The target is 1-acyl-sn-glycerol-3-phosphate acyltransferase from Eubacteriales.

Target sequence: MLYSLAKGIMTLVLKVKGCRITGLENFPAEGPVIIACNHISLWDPIIVGCSMPRQVYFMAKEELFSIPLLGQILHGLGTFPVKRGKGDIGAFRKSVRLLKEGKILGIFPEGTRSKTGDIQEAMAGIVLIVNKSHAPILPVKVYGARGLLTQKRGKIGIIIGKPFYADNLEIPEKTENSREWLANKIMDVVNEM

Starting minibinder sequence: GAEEIARKVIRAIRRGDQDLAERYLFEFSREYQRAVERGDTREVSLFEILFFVIMAEVAFANN

In silico complex, binder last:
Amino acid sequence: MLYSLAKGIMTLVLKVKGCRITGLENFPAEGPVIIACNHISLWDPIIVGCSMPRQVYFMAKEELFSIPLLGQILHGLGTFPVKRGKGDIGAFRKSVRLLKEGKILGIFPEGTRSKTGDIQEAMAGIVLIVNKSHAPILPVKVYGARGLLTQKRGKIGIIIGKPFYADNLEIPEKTENSREWLANKIMDVVNEM
Amino acid sequence: GAEEIARKVIRAIRRGDQDLAERYLFEFSREYQRAVERGDTREVSLFEILFFVIMAEVAFANN
């Protein structure tokens, strides 16, 4: 059971590192949730996945899963690969299914601001998942994660914001690309915390 | 071997060199996977013990 051991070890490491969690009272006790998280390091899915009171299923780039130990940890945390480029219908269907089952999906909307085609296609998928599921969006901000292996205590933390619904957002009438607007709005909420 | 790679990881952690520590940790991970694929249960056990040592270093060494 390498997954359980690796998760346990990482959870203990984060505790000793003094990883701070702010806003845990905002975390929904049940029901589907889409966690929208900033992406500042390779370790973000692990830090968030080990720190939340419910299982989080992250989408992560396929190449991360080819890294042996990291790929095993990501699989054990419930992370699943997303192919670059052309839309990944399988990842979209799995994401919607997880949310229909009342589970938590973790996404990194920061990729929606890239000018590369691969990231733009991931942006379209994320927005479709948000619109299809009608699940609340929980903004989560990670800080200090870049230095996980070498950083002193108390430099890493997680801020959990208040959940909101995409359906309650008012898209400006003259918006050329409503999907891009929504993705940017979600990311702005995370960044402003 | 496993011990040599683990030492490289630990030295990089102690130097505060995040990028080098990540590089050696990924090398450690690759060699662990090769030992698993070979069925070398003794070497697999050594990698697992050394992983605990590395994680203890991550947790404590720069605090």
């Amino acid at each position: 059971m390498l997954y359980s051991l690796a998760k346990g070890i990482m959870t203990l490491v984060l505790k000793v590192k003094g990883c701070r969690i702010t806003g845990l009272e905002n975390f929904p006790a049940e029901g589907p949730v889409i966690i929208a998280c900033n992406h500042i390091s390779l370790w973000d899915p692990i830090i968030v996945g080990c720190s939340m009171p419910r299982q989080v299923y992250f989408m992560a780039k396929e190449e991360l899963f080819s890294i042996p130990l990291l790929g095993q940890i990501l699989h054990g945390l419930g992370t699943f690969p997303v192919k670059r480029g052309k839309g990944d219908i399988g990842a979209f269907r799995k994401s919607v299914r997880l949310l229909k089952e009342g589970k938590i999906l973790g996404i990194f909307p920061e990729g929606t601001r890239s000018k590369t085609g691969d990231i733009q296609e991931a942006m379209a998928g994320i927005v479709l998942i948000v619109n299809k599921s009608h699940a609340p969006i929980l903004p989560v901000k990670v800080y200090g994660a870049r230095g996980l292996l070498t950083q002193k205590r108390g430099k890493i933390g997680i801020i959990i914001g208040k959940p909101f619904y995409a359906d309650n957002l008012e898209i400006p009438e003259k918006t050329e690309n409503s999907r891009e607007w929504l993705a940017n709005k979600i990311m702005d909420v995370v960044n402003e915390m | 071997g496993a011990e040599e790679i683990a030492r490289k990881v630990i030295r990089a952690i102690r130097r505060g060199d995040q990028d080098l520590a990540e590089r050696y940790l990924f090398e450690f991970s690759r060699e662990y996977q090769r030992a698993v694929e070979r069925g070398d249960t003794r070497e697999v056990s050594l990698f697992e013990i050394l992983f605990f040592v590395i994680m203890a270093e991550v947790a404590f060494a720069n605090n």

None of these binders has been made or assayed, and all structures and binding effects are computed predictions.

## D17N/E22T

Binder Asp17, in a loop, grazes target Thr150, while Glu22 in helix 2 hydrogen-bonds to target Trp43 and packs against Leu149. The mutant is predicted to be strongly deleterious and yields no reliable pose. Threonine may be too short to reach Trp43, although the two substitutions cannot be separated.

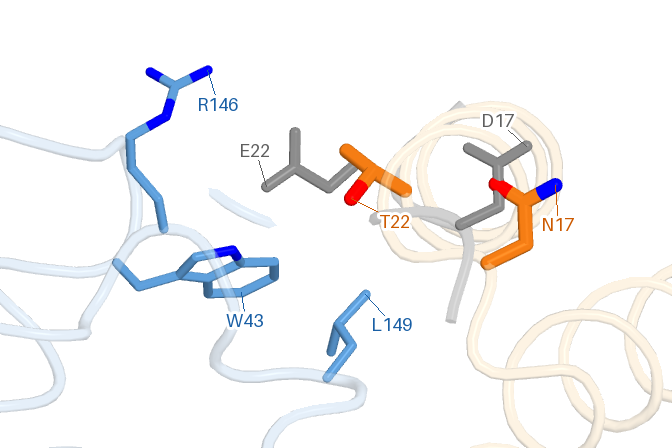
E22T and D17N near target Trp43, Arg146 and Leu149, with old side chains in gray, new ones in orange and target residues in blue. Throughout, dashed lines are the polar contacts of just the one model drawn; the text goes by what most predictions agree on, which may be fewer bonds.

## F26A

Phe26, in binder helix 2, rests against target Leu42 and Ile67. Replacing it with alanine is predicted to destabilize the complex. Ala26 makes no lasting contact, and although binder Phe28 gains target Leu69, Ala21, Glu22 and Leu25 all lose Leu149. The ring probably both covers a hydrophobic patch and holds the helix in position.

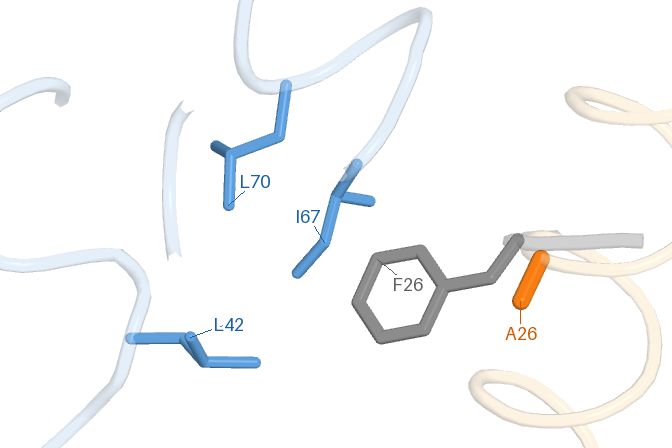
F26A beside target Leu42, Ile67 and Leu70.

## F51W/F52D

Both phenylalanines lie in binder helix 3 and touch target Ile9, with Phe51 also reaching Leu69. The mutant scores far below the baseline, and its placement is uncertain. Tryptophan may crowd the site, or aspartate may bring an unpaired charge to a nonpolar surface.

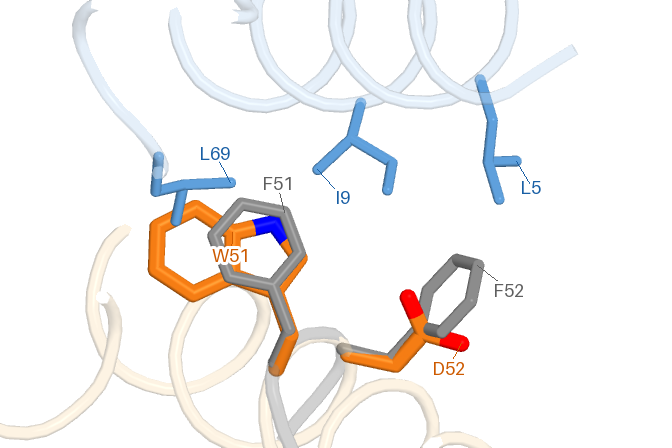
F51W/F52D laid onto the earlier design's pose, with target Leu5, Ile9 and Leu69.

## L25Q

Binder Leu25, in helix 2, packs against target Trp43 and Leu149. The predicted effect of glutamine is strongly negative, with no dependable binding mode. A polar amide is presumably costly to bury between these hydrophobic side chains.

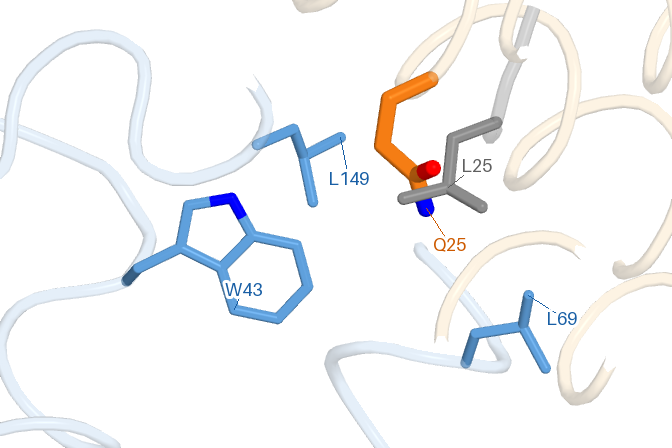
L25Q among target Trp43, Leu69 and Leu149.

## A21L/V58W

Binder Ala21 in helix 2 and Val58 in helix 3 both contact target Leu149, and the Val58 backbone hydrogen-bonds to target Lys17. Enlarging both is predicted to destabilize the complex severely. No credible pose emerges, perhaps because the space around Leu149 cannot take the added bulk.

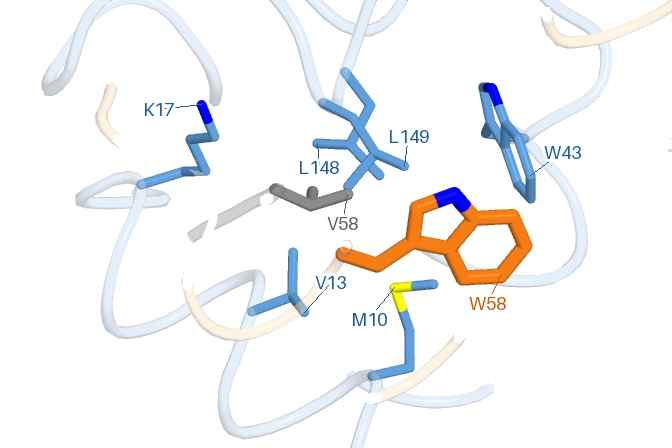
V58W with target Met10, Val13, Lys17, Trp43, Leu148 and Leu149.

## V58L/N63Q

Here binder Val58, next to target Lys17 and Leu149, changes together with the terminal Asn63, which packs on target Arg153 and hydrogen-bonds to its backbone. The mutant falls far below the baseline score and cannot be placed with confidence. Each substitution preserves the chemistry but lengthens the side chain, so a poor geometric fit at either site is plausible.

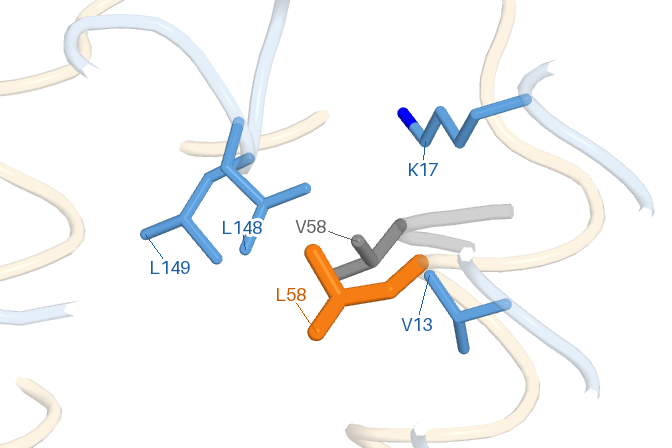
V58L near target Val13, Lys17, Leu148 and Leu149.

## T41P/F52M

In binder helix 3, Thr41 has no persistent target contact and Phe52 leans on target Ile9. The pair is predicted to be beneficial and becomes the baseline. Neither new residue touches the target steadily, but binder Ala61 now packs against target Thr150. The benefit may be indirect, since proline can suit the start of a helix, but neither substitution is tested alone.

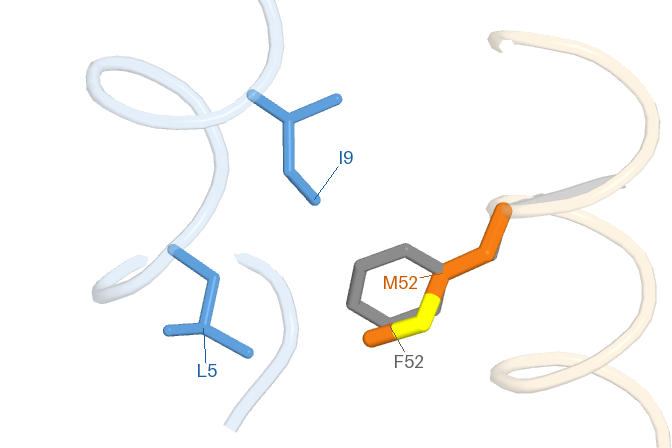
F52M beside target Leu5 and Ile9.

## V9T/F47Y

Neither binder Val9 in helix 1 nor Phe47 in helix 3 engages the target. The mutant scores above the baseline, and both substitutions are carried forward. Each adds a hydroxyl group, but Thr9 and Tyr47 also lack steady contacts, so the interface offers no explanation.

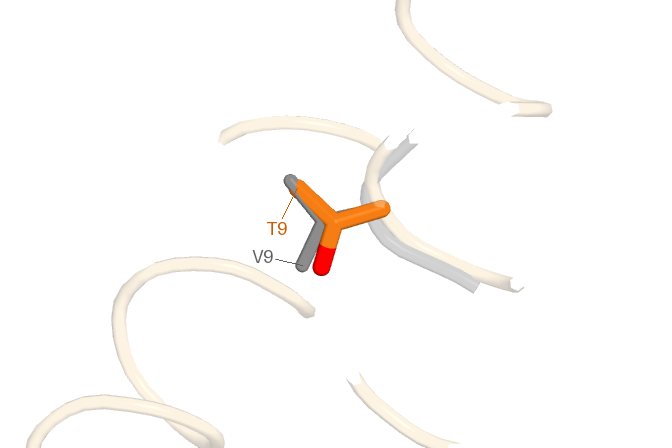
V9T, with no target residue close enough to draw.

## L25A/F51T

In the current baseline, binder Leu25 packs on target Leu69 and Leu149, and Phe51 on Leu2, Ile9 and Leu69. Shrinking both has a large negative predicted effect. No reliable pose remains, probably because so much hydrophobic surface is removed from the center of the interface.

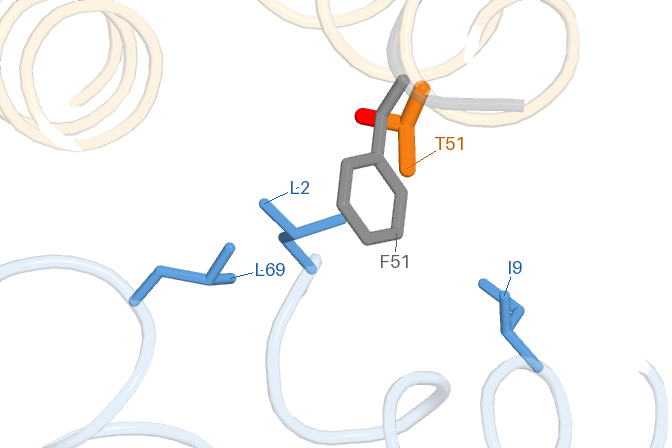
F51T laid onto the earlier design's pose, with target Leu2, Ile9 and Leu69.

## I5T

Binder Ile5, in helix 1, makes no steady contact with the target. Threonine is predicted to stabilize the complex and joins the baseline. Thr5 stays out of the interface, but binder Asn63 exchanges its hydrogen bond to target Arg153 for bonds to the backbones of Thr150 and Lys152. Binder Ser29 and Asn62 lose theirs to target Leu69 and Thr150, respectively. The reseated tail may account for the gain, though how Thr5 brings it about is unclear.

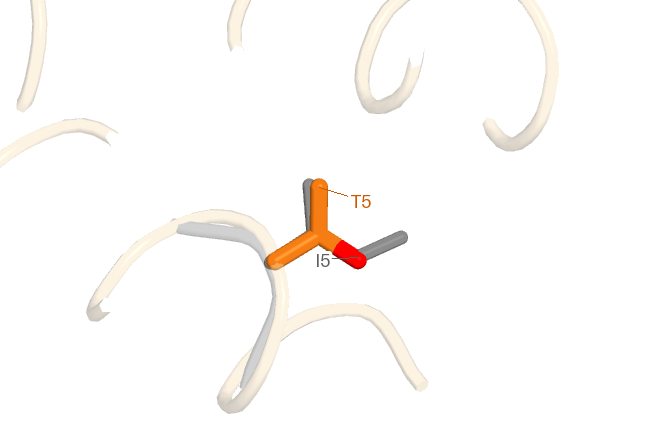
I5T, with no target residue within drawing range.

## F51M

Binder Phe51, which spans target Leu2, Ile9 and Leu69, is now changed alone. Methionine is predicted to be strongly deleterious. Met51 retains only Leu69, and binder Met55 loses target Val13. Hydrophobicity alone appears insufficient: a flexible chain seems unable to bridge these residues as the flat phenyl ring does.

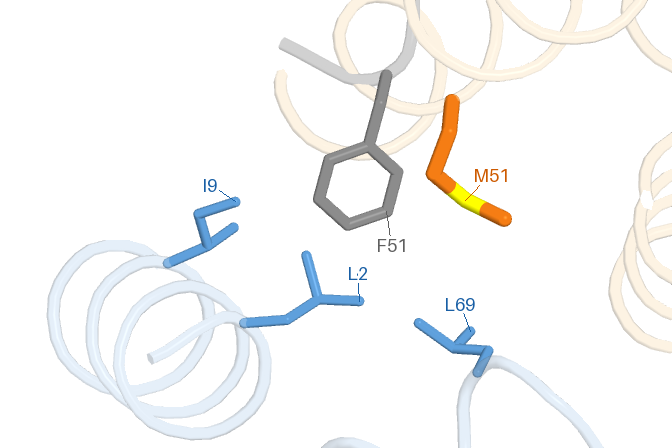
F51M among target Leu2, Ile9 and Leu69.

## E22D/A59Q

Binder Glu22 hydrogen-bonds to target Trp43 and touches Leu149, while Ala59 in helix 3 sits against target Val13 and Val16. The mutant scores far below the baseline, without a trustworthy pose. Aspartate keeps the charge but, like threonine earlier, may lack the reach, and glutamine may be too large to fit against the valines.

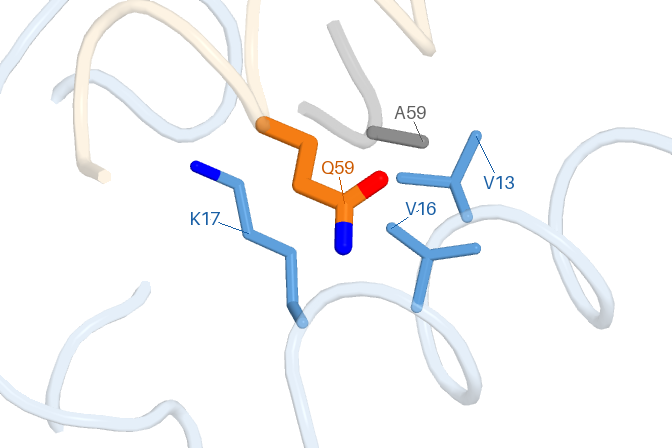
A59Q facing target Val13, Val16 and Lys17.

## A21V/A59I

Binder Ala21 contacts target Leu149, and Ala59 contacts Val13 and Val16. The predicted effect of these substitutions is strongly negative, and no convincing complex forms in the model. Both new side chains are larger and β-branched, which may strain the helices or the fit. Every enlargement tried at either alanine has fared badly, though always alongside another substitution.

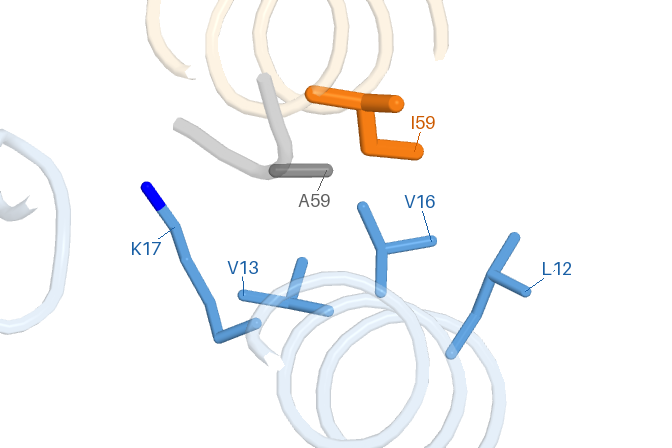
A59I with target Leu12, Val13, Val16 and Lys17.

## A12G/A61G

Binder Ala12 in helix 1 only brushes target Thr150, whereas Ala61 in the tail packs against it. The double glycine mutant is predicted to destabilize the complex greatly. Gly12 remains marginal, Gly61 loses its contact, and binder Asn63 releases the backbones of target Thr150 and Lys152. The missing methyl group and added flexibility plausibly loosen the tail, though a weakened helix 1 could contribute.

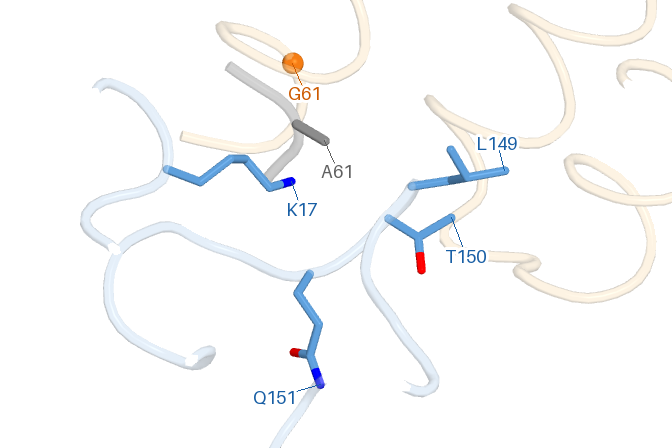
A61G near target Lys17, Leu149, Thr150 and Gln151.

## D17E/E48L

Binder Asp17 grazes target Thr150, and Glu48 in helix 3 lightly touches target Met1 and Leu2. The mutant is predicted to be highly deleterious. Glu17 stays peripheral and Leu48 finds no steady partner. Binder Asn62 gains a hydrogen bond to the target Thr150 backbone, but Asn63 loses one, Ala61 leaves Thr150, and Met55 leaves target Val13. These distant changes suggest a shift of helix 3 and the tail, attributable to neither substitution alone.

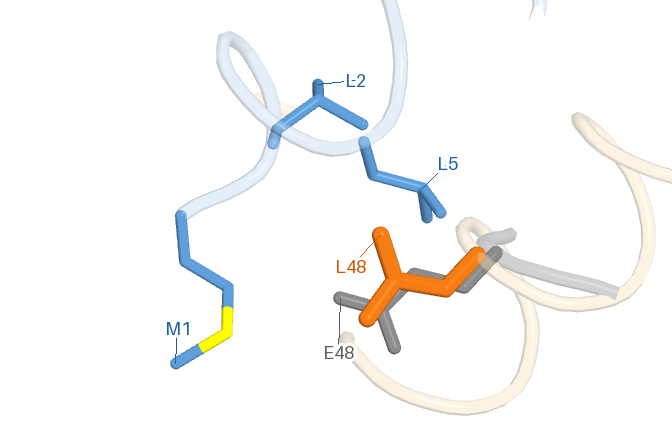
E48L beside target Met1, Leu2 and Leu5.

## I13T

Binder Ile13, in helix 1, lies at the fringe of target Leu149 and Thr150. With threonine here, the mutant scores far below the baseline. Thr13 keeps the same faint contacts, while binder Asn63 loses its backbone-to-backbone bond with target Thr150. This hardly explains so large an effect, and isoleucine may instead support the binder's own packing.

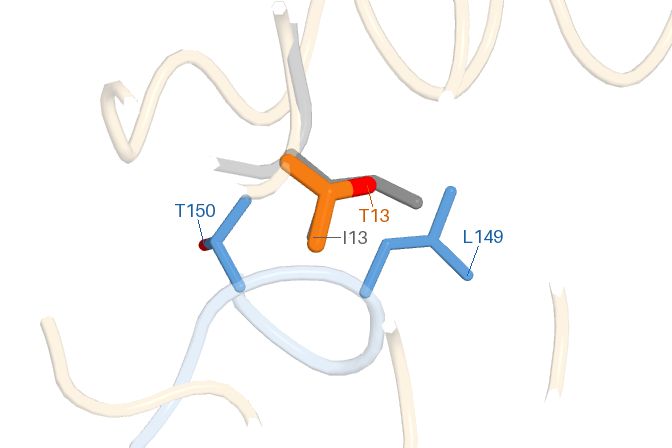
I13T near target Leu149 and Thr150.

## D17Y/S29Y

Binder Asp17 skims target Thr150. Ser29, in helix 2, packs on target Pro68 and Leu69 and hydrogen-bonds through its backbone to Tyr3. The predicted effect is positive, and both tyrosines are retained. Tyr17 remains peripheral. Tyr29 gives up the Tyr3 bond but keeps Pro68 and Leu69, adding packing and a hydrogen bond with target Gln72, while binder Phe26 gains Pro68. These contacts make Tyr29 the likelier source of the gain, although it is not tested alone.

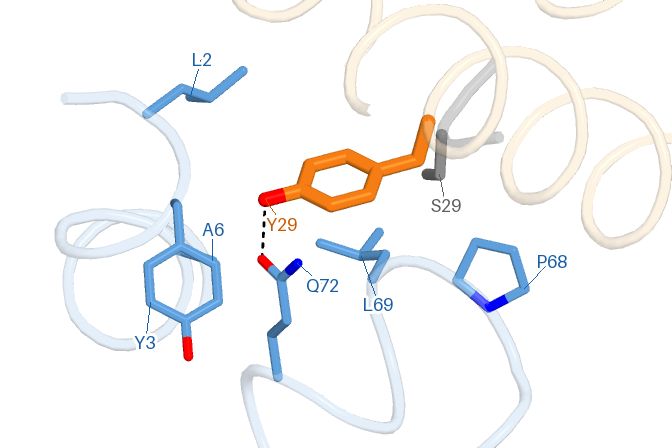
S29Y with target Leu2, Tyr3, Ala6, Pro68, Leu69 and Gln72.

## The resulting design

The best design carries I5T/V9T/D17Y/S29Y/T41P/F47Y/F52M. It scores far above the starting binder and has a confidently predicted interface, in which Met52 does pack on target Ile9.

Final sequence: GAEETARKTIRAIRRGYQDLAERYLFEFYREYQRAVERGDPREVSLYEILFMVIMAEVAFANN

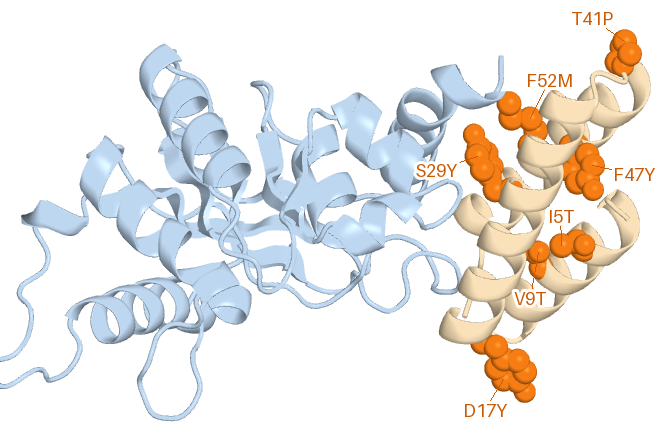
The final complex, with the target in pale blue, the binder in pale orange and side chains that differ from the start as orange spheres.

The predictions favor a hydrophobic center built from binder helices 2 and 3. Single substitutions support Leu25 against target Leu69 and Leu149, Phe26 against Leu42, Trp43, Ile67 and Pro68, and Phe51 across Leu2, Ile9 and Leu69. Paired substitutions suggest, less firmly, keeping binder Ala21, Val58 and Ala59 compact, Glu22 long enough to reach target Trp43, and a tyrosine at binder position 29 to meet target Gln72.

At the edge, the target loop from Arg146 to Lys152 offers backbone hydrogen bonds to binder Gln18, which is never varied, and Asn63, with Ala61 packed alongside. The models disfavor polar or smaller residues in the hydrophobic center, added bulk at the compact positions, glycine at the pair of binder positions 12 and 61, and threonine in place of binder Ile13.